The target is 8-oxo-dGTP diphosphatase from Actinomycetes, a type of enzyme that breaks down oxidized nucleotides. The binding site combines a proline-rich loop, several strand and loop residues, and a proline on a helix.

Target sequence: MRLVVGAAIVDDLRAPTRLLAARRSAPPALAGRWELPGGKVEPGESPQEGLHRELREELGVTARLGAEVVHPDGAWPLTPQLRMRVWWAVVDGEPQPLEDHDELRWLPRGQWSSVDWLPGDVALIAQLERS

Starting minibinder, 91 residues: SARERAVAALSEELAELYALMEFLAGDDDDEGLTPTERRVKRRMRQIRRESDAIHRRFQAAPTLEEKIRIARDLAAKIDRENLRARRELAQ

Predicted structure:
Amino acid sequence: MRLVVGAAIVDDLRAPTRLLAARRSAPPALAGRWELPGGKVEPGESPQEGLHRELREELGVTARLGAEVVHPDGAWPLTPQLRMRVWWAVVDGEPQPLEDHDELRWLPRGQWSSVDWLPGDVALIAQLERS
Amino acid sequence: SARERAVAALSEELAELYALMEFLAGDDDDEGLTPTERRVKRRMRQIRRESDAIHRRFQAAPTLEEKIRIARDLAAKIDRENLRARRELAQ
């Protein structure tokens, strides 16, 4: 089964004060909405390998992964039928919106829910900020 | 207004349906897929293309009533095709 993975990219794994949000550029139904960077895990990859690949492709950065943000059911529901696993991360270098996104924004703590997140991300983002 | 709220609710429903459709359609890489998986993936890519065109019509529609009609029809189309794909993959 193929898995979706995402990164909660922050400034510091121990005491995060900012979270990186990425605004979708396509398809038309999703454009202008915000998500965590990430994507589909490909055959032959571990979830972490897929996440590293997606961050290089989408943002042009390398990442150091922190703890997985664990949901009691093992993965975060994006839809009733689609699940995502999420890791905290920090990155080396300046993230750039290279693929699938047209804007990146660092959200200060207290304002992580301040953008128009994709519906499947809304509850996750609220929980990340509480943690 | 009630019609504006309905358009907003349908846009949220479409975003959820699209997320699953995007996952099912995937990319061009069919390596490692069974014949059934390959067939479903190709069909879902076609549904994605058709749905994108319809969504542009929804966004361009001149009235809220027409926006609602287009969005409801599109949501029903995508929901049906997502369900069909899931059933075939479960067999």
């Amino acid at each position: 089964m193929r898995l979706v993975v995402g990164a909660a990219i922050v400034d510091d794994l121990r005491a995060p004060t900012r979270l990186l949000a990425a605004r979708r550029s396509a398809p038309p139904a999703l454009a202008g909405r915000w998500e965590l960077p990430g994507g589909k895990v490909e055959p032959g990859e571990s979830p972490q390998e897929g996440l590293h690949r997606e961050l290089r492709e989408e943002l042009g950065v390398t990442a150091r992964l922190g703890a997985e943000v664990v949901h009691p059911d093992g993965a975060w529901p994006l839809t009733p039928q689609l699940r995502m696993r999420v890791w905290w991360a920090v990155v080396d270098g300046e993230p750039q919106p290279l693929e699938d996104h047209d804007e990146l924004r660092w959200l200060p703590r207290g304002q992580w829910s301040s953008v128009d997140w994709l519906p499947g991300d809304v509850a996750l983002i609220a929980q990340l900020e509480r943690s | 207004s009630a019609r504006e709220r309905a358009v907003a609710a349908l846009s949220e429903e479409l975003a959820e349906l699209y997320a699953l459709m995007e996952f099912l359609a995937g990319d061009d890489d069919d390596e490692g897929l069974t014949p059934t998986e390959r067939r479903v993936k190709r069909r879902m890519r076609q549904i994605r293309r058709e749905s994108d065109a319809i969504h542009r019509r929804f966004q361009a529609a001149p009235t809220l009533e027409e926006k609602i009609r287009i969005a409801r029809d599109l949501a029903a189309k995508i929901d049906r095709e997502n369900l069909r794909a899931r059933r075939e993959l479960a067999q």

Every structure and binding change described here was predicted by computation, not observed in an experiment. Each design was made from the best one so far, called the template, and compared with it.

## Design 1: p.Asp27Ser

Asp27, in a binder loop, lay near the target's similarly charged Glu42. The serine variant was predicted to perform worse than the template. It could not be placed on the target with confidence, so contacts cannot explain why removing an apparent repulsion did not help.

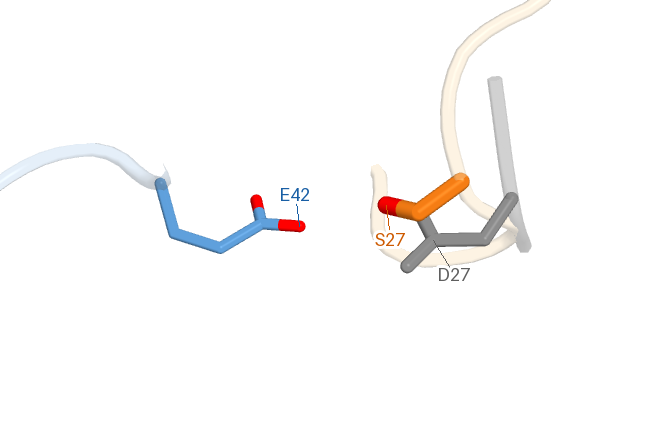
p.Asp27Ser overlaid on the template's pose near target Glu42, with the old side chain gray, the new one orange and target residues blue. Here and below, any dashes link polar atoms that lie close in one sampled model; only those that persist from model to model count as bonds in the text.

## Design 2: p.Ala19Val

Ala19, on the binder's first helix, only grazed target Thr79 and Leu82. With valine, the modelled binder appeared to bind far more tightly, and it became the template. Val19 rested against target Leu30 and Thr79, while binder Glu16 gained contact with target Thr79 and Pro80. The larger nonpolar side chain probably filled space that alanine had left empty.

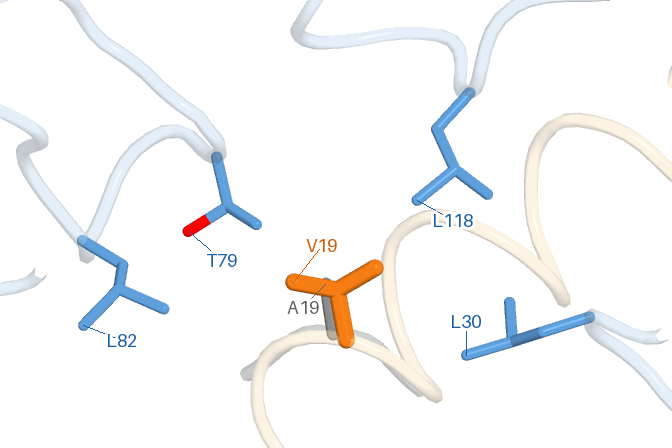
p.Ala19Val among target Leu30, Thr79, Leu82 and Leu118.

## Design 3: p.Glu12Met + p.Phe23Met

On the first helix, Glu12 formed a salt bridge with target Arg33, and Phe23 touched target Arg2, Val4, Lys40 and Leu82. Together, the two methionines were a predicted setback for binding. Met12 traded the salt bridge for contact with target Pro119, and Met23 kept only Lys40 and Leu82. Either loss could have been responsible.

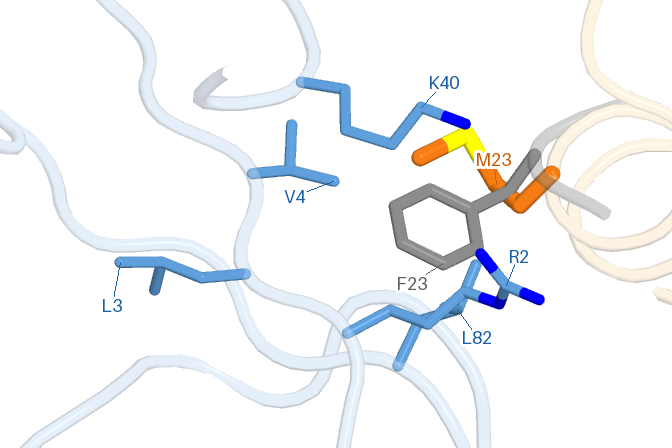
p.Phe23Met with target Arg2, Leu3, Val4, Lys40 and Leu82.

## Design 4: p.Asp52Val

Asp52, on the binder's second helix, leaned on target Pro28. With valine there, the computed complex seemed much more loosely bound. Val52 still touched Pro28, so the contacts offer little explanation. This spot may prefer a polar side chain, or tolerate branching near the backbone poorly.

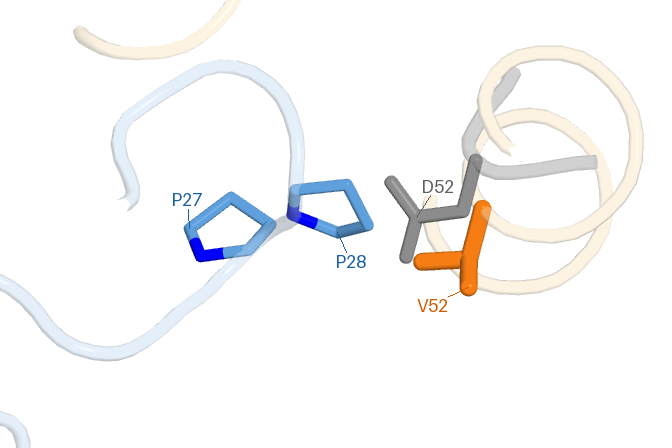
p.Asp52Val beside target Pro27 and Pro28.

## Design 5: p.Glu22Tyr

Glu22, on the first helix, lay against target Pro27. Following the change to tyrosine, predicted binding was sharply reduced. Tyr22 still met Pro27, but binder Asp52 lost contact with target Pro28. The bulky ring may have disturbed how this target loop sat against the two helices.

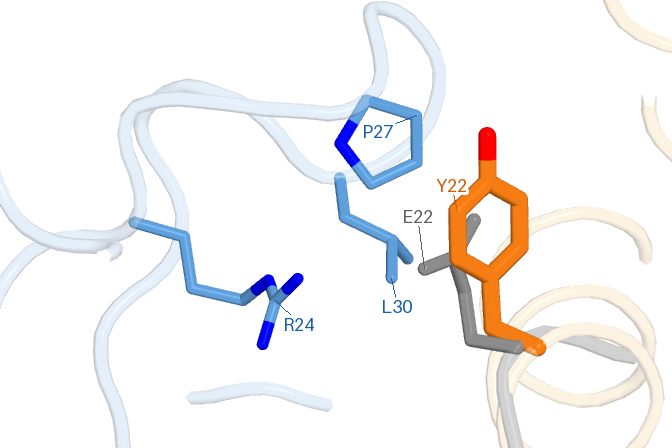
p.Glu22Tyr near target Arg24, Pro27 and Leu30.

## Design 6: p.His55Trp

His55, on the second helix, touched target Pro28 and Ala29. Set against the template, the tryptophan variant showed superior predicted binding and was carried forward. Trp55 kept both partners, and binder Val19 now also reached target Leu118. A larger, less polar ring plausibly covered the loop's nonpolar surface better.

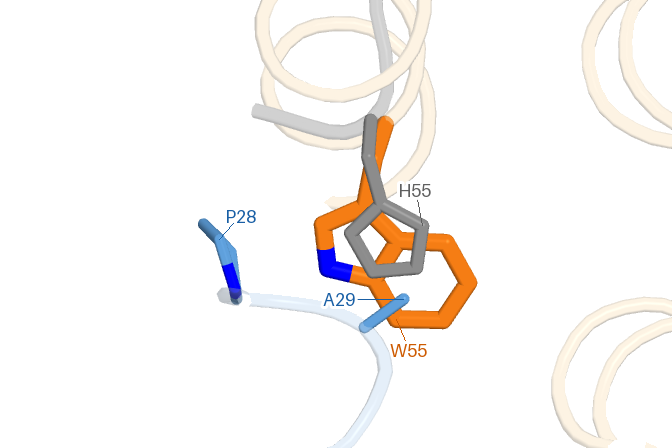
p.His55Trp beside target Pro28 and Ala29.

## Design 7: p.Phe23Trp + p.Leu24Ala

Binder Phe23 touched target Arg2, Val4, Lys40 and Leu82, while its neighbor Leu24 had no lasting target contact. In the model, the double variant performed worse than the template. Trp23 kept Leu82 and a backbone hydrogen bond to Lys40, but exchanged Arg2 and Val4 for target Met1. Binder Lys41 also came near target Arg2, another positive charge. Ring fit, repulsion or the loss of leucine could each have contributed.

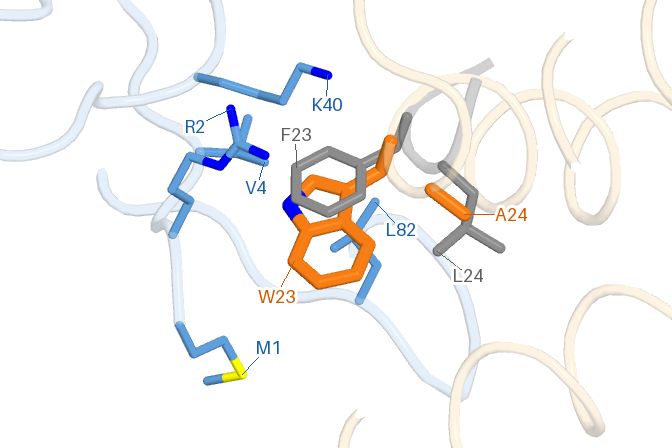
p.Phe23Trp + p.Leu24Ala with target Met1, Arg2, Val4, Lys40 and Leu82.

## Design 8: p.Glu12Asp

This mutation shortened the binder acid that paired with target Arg33. With aspartate, the modelled binder appeared to bind about as tightly, and the template stayed. Asp12 preserved the salt bridge and touched target Pro119, while binder Ser11 gained a hydrogen bond to Arg33. Charge seemed to matter more here than length.

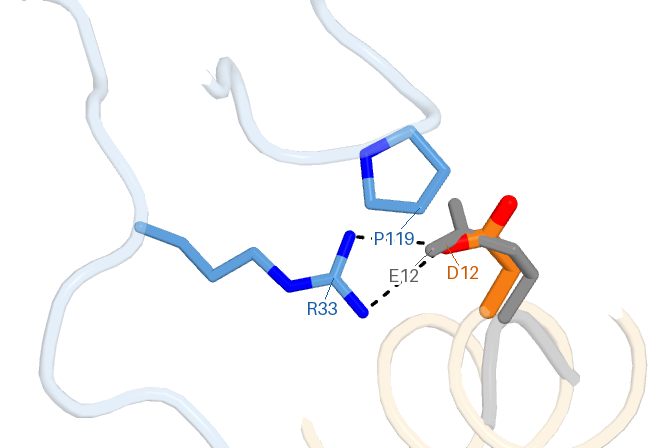
p.Glu12Asp with target Arg33 and Pro119.

## Design 9: p.Glu12Ala + p.Glu16His

On the first helix, Glu12 paired with target Arg33, and Glu16 rested on target Thr79 and Pro80. Replacing both was a setback for computed binding. Ala12 had no salt bridge and only brushed target Pro119, while His16 left its former partners for that same proline. Losing the charge pair is a plausible cause, though neither mutation was tested alone.

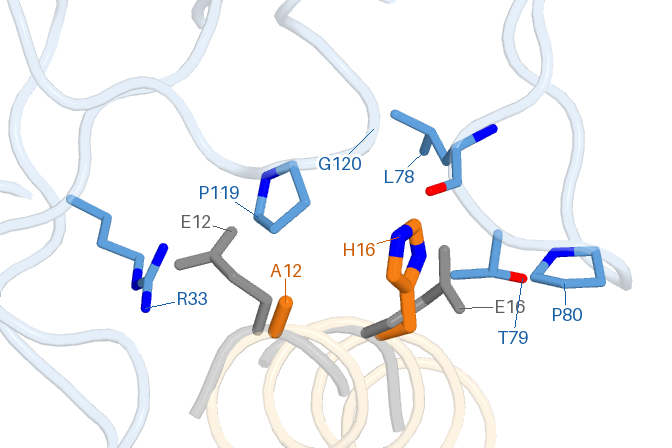
p.Glu12Ala + p.Glu16His with target Arg33, Thr79, Pro80 and Pro119.

## Design 10: p.Val19Glu

Binder Val19 nestled among target Leu30, Thr79 and Leu118. With glutamate, the predicted complex seemed more loosely bound. Of those partners Glu19 retained only Leu118, and it lay near target Glu35. Placing a charge in largely nonpolar surroundings, close to another acid, was probably costly.

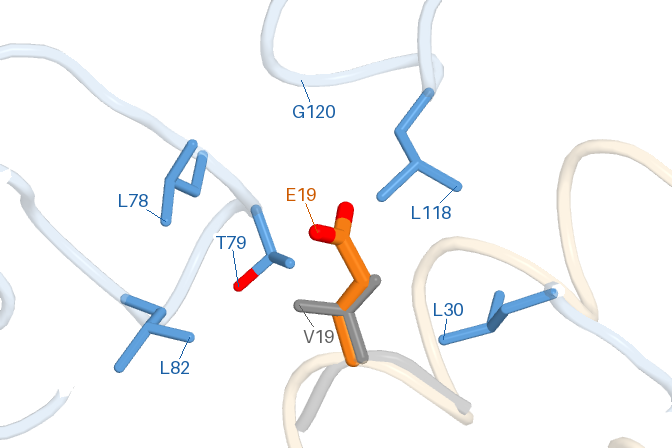
p.Val19Glu among target Leu30, Thr79, Leu82 and Leu118.

## Design 11: p.Phe23Gln

Binder Phe23 spanned the target's strand residues Arg2, Val4, Lys40 and Leu82. After the switch to glutamine, predicted binding was reduced. Gln23 kept Leu82 and the backbone hydrogen bond to Lys40 but lost the other packing. Binder Glu16 also moved from target Thr79 and Pro80 to Pro119, so the cost may have come from a wider shift along the helix.

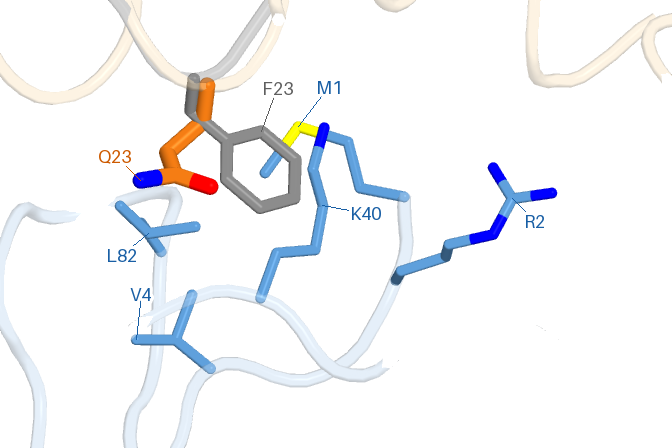
p.Phe23Gln with target Met1, Arg2, Val4, Lys40 and Leu82.

## Design 12: p.Tyr18Trp

Tyr18, on the first helix, lay across target Pro27, Ala29 and Leu30. The tryptophan variant was computed to perform worse than the template. Trp18 no longer reached Pro27, and binder Asp52 came away from target Pro28. The larger ring system apparently matched this part of the loop less well.

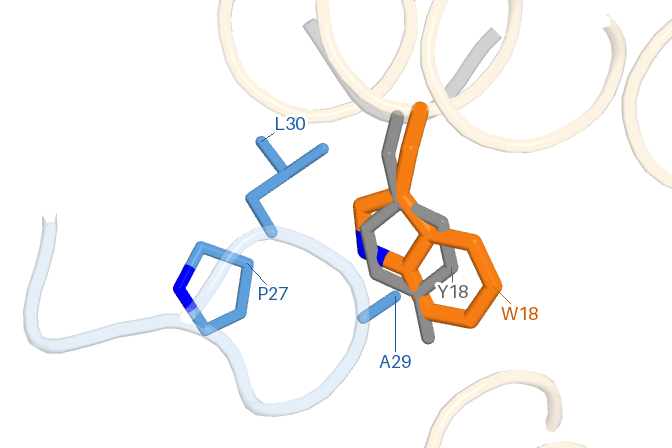
p.Tyr18Trp beside target Pro27, Ala29 and Leu30.

## Design 13: p.Glu16Val + p.Leu83Asp

Binder Glu16 touched target Thr79 and Pro80, whereas Leu83, on the third helix, made no consistent target contact. The pair of mutations was a predicted improvement for binding, and both entered the template. Val16 sat against target Thr79 and Pro119, while Asp83 likewise found no regular partner. A compact nonpolar residue may suit that patch better than an acid, but the gain cannot be assigned to either mutation alone.

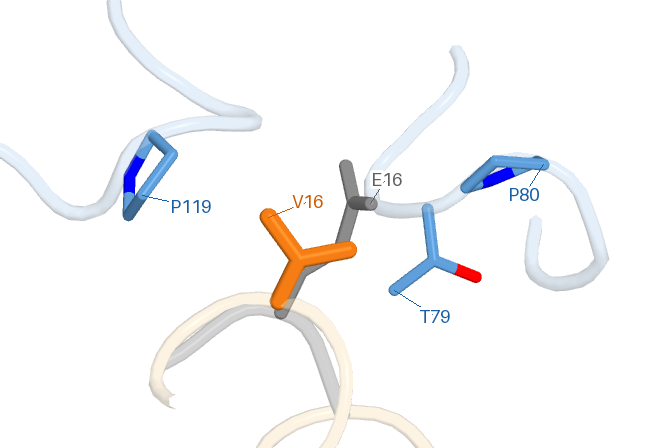
p.Glu16Val with target Thr79, Pro80 and Pro119.

## Design 14: p.Asp52Ile

Binder Asp52 still rested on target Pro28. With isoleucine, the modelled complex seemed less tightly held. Ile52 kept the contact, leaving the cause unclear. Like valine, isoleucine is nonpolar and branches near the backbone, and either trait may be unwelcome here.

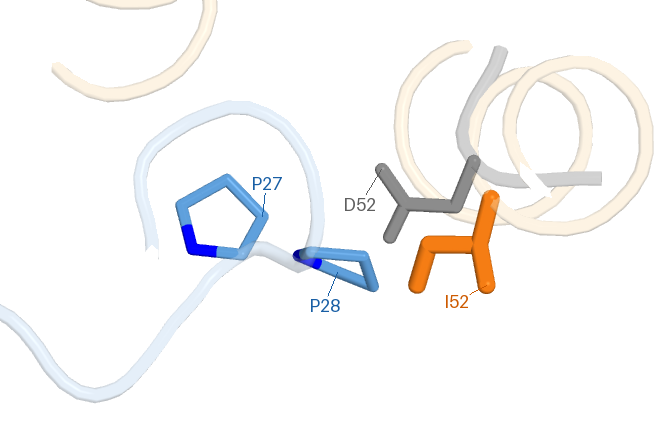
p.Asp52Ile beside target Pro27 and Pro28.

## Design 15: p.Trp55Phe

Binder Trp55 covered target Pro28 and Ala29. Following the change to phenylalanine, predicted binding was essentially unaltered, and the template kept tryptophan. Phe55 touched the same residues, although binder Val19 lost target Leu118. A hydrophobic aromatic ring of either size seemed sufficient.

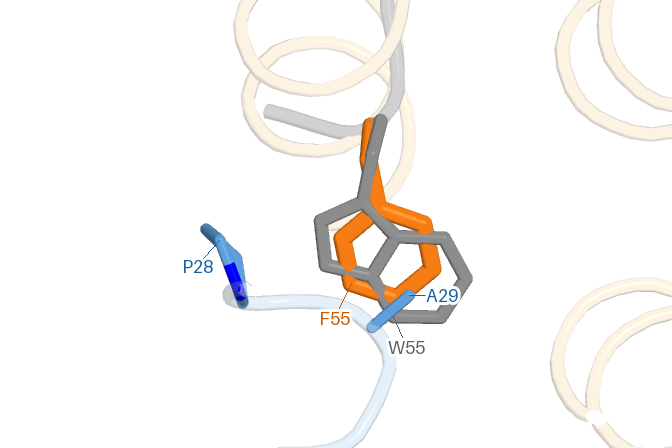
p.Trp55Phe beside target Pro28 and Ala29.

## Design 16: p.Phe23Ser

In this template, Phe23 touched target Met1, Arg2, Val4, Lys40 and Leu82. The serine variant's predicted binding was about indistinguishable from the template's, so phenylalanine stayed. Ser23 kept only Leu82 and the backbone hydrogen bond to Lys40, suggesting that the ring was dispensable in this setting. Glutamine had kept the same contacts in an earlier template yet fared worse, a difference those contacts do not explain.

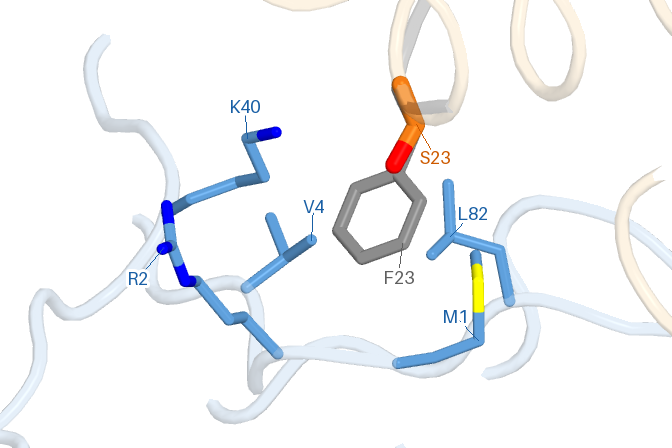
p.Phe23Ser with target Met1, Arg2, Val4, Lys40 and Leu82.

## What the target wants

Design 13 was the best overall, with far better predicted binding than the start and a confidently modelled interface. It carried p.Glu16Val + p.Ala19Val + p.His55Trp + p.Leu83Asp.

Its sequence: SARERAVAALSEELAVLYVLMEFLAGDDDDEGLTPTERRVKRRMRQIRRESDAIWRRFQAAPTLEEKIRIARDLAAKIDRENDRARRELAQ

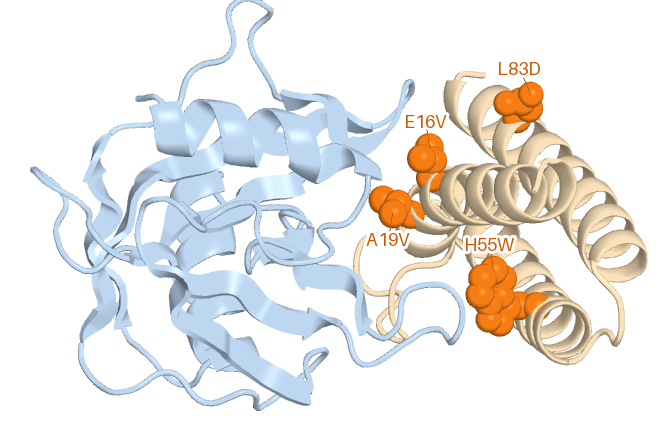
The whole final complex, with the target pale blue, the binder pale orange and side chains that differ from the start as orange spheres.

The binder's first helix carried most of the interface, while the second helped hold the target's Pro27 to Leu30 loop. The predictions favored valine at binder position 19, against target Leu30, Thr79 and Leu118, and tryptophan or phenylalanine at 55, over target Pro28 and Ala29. They accepted either acid at 12, facing target Arg33, and favored valine at 16, though only tested alongside aspartate at 83.

Around the target loop, the predictions favored keeping binder Tyr18, Glu22 and Asp52. Position 23 kept its backbone hydrogen bond to target Lys40 with either phenylalanine or serine, and followed no simple size rule. The modelled results argued against an acid at 19, bulkier aromatics at 18 or 22, branched nonpolar residues at 52 and serine at 27, and, less certainly, against giving up the salt bridge at 12.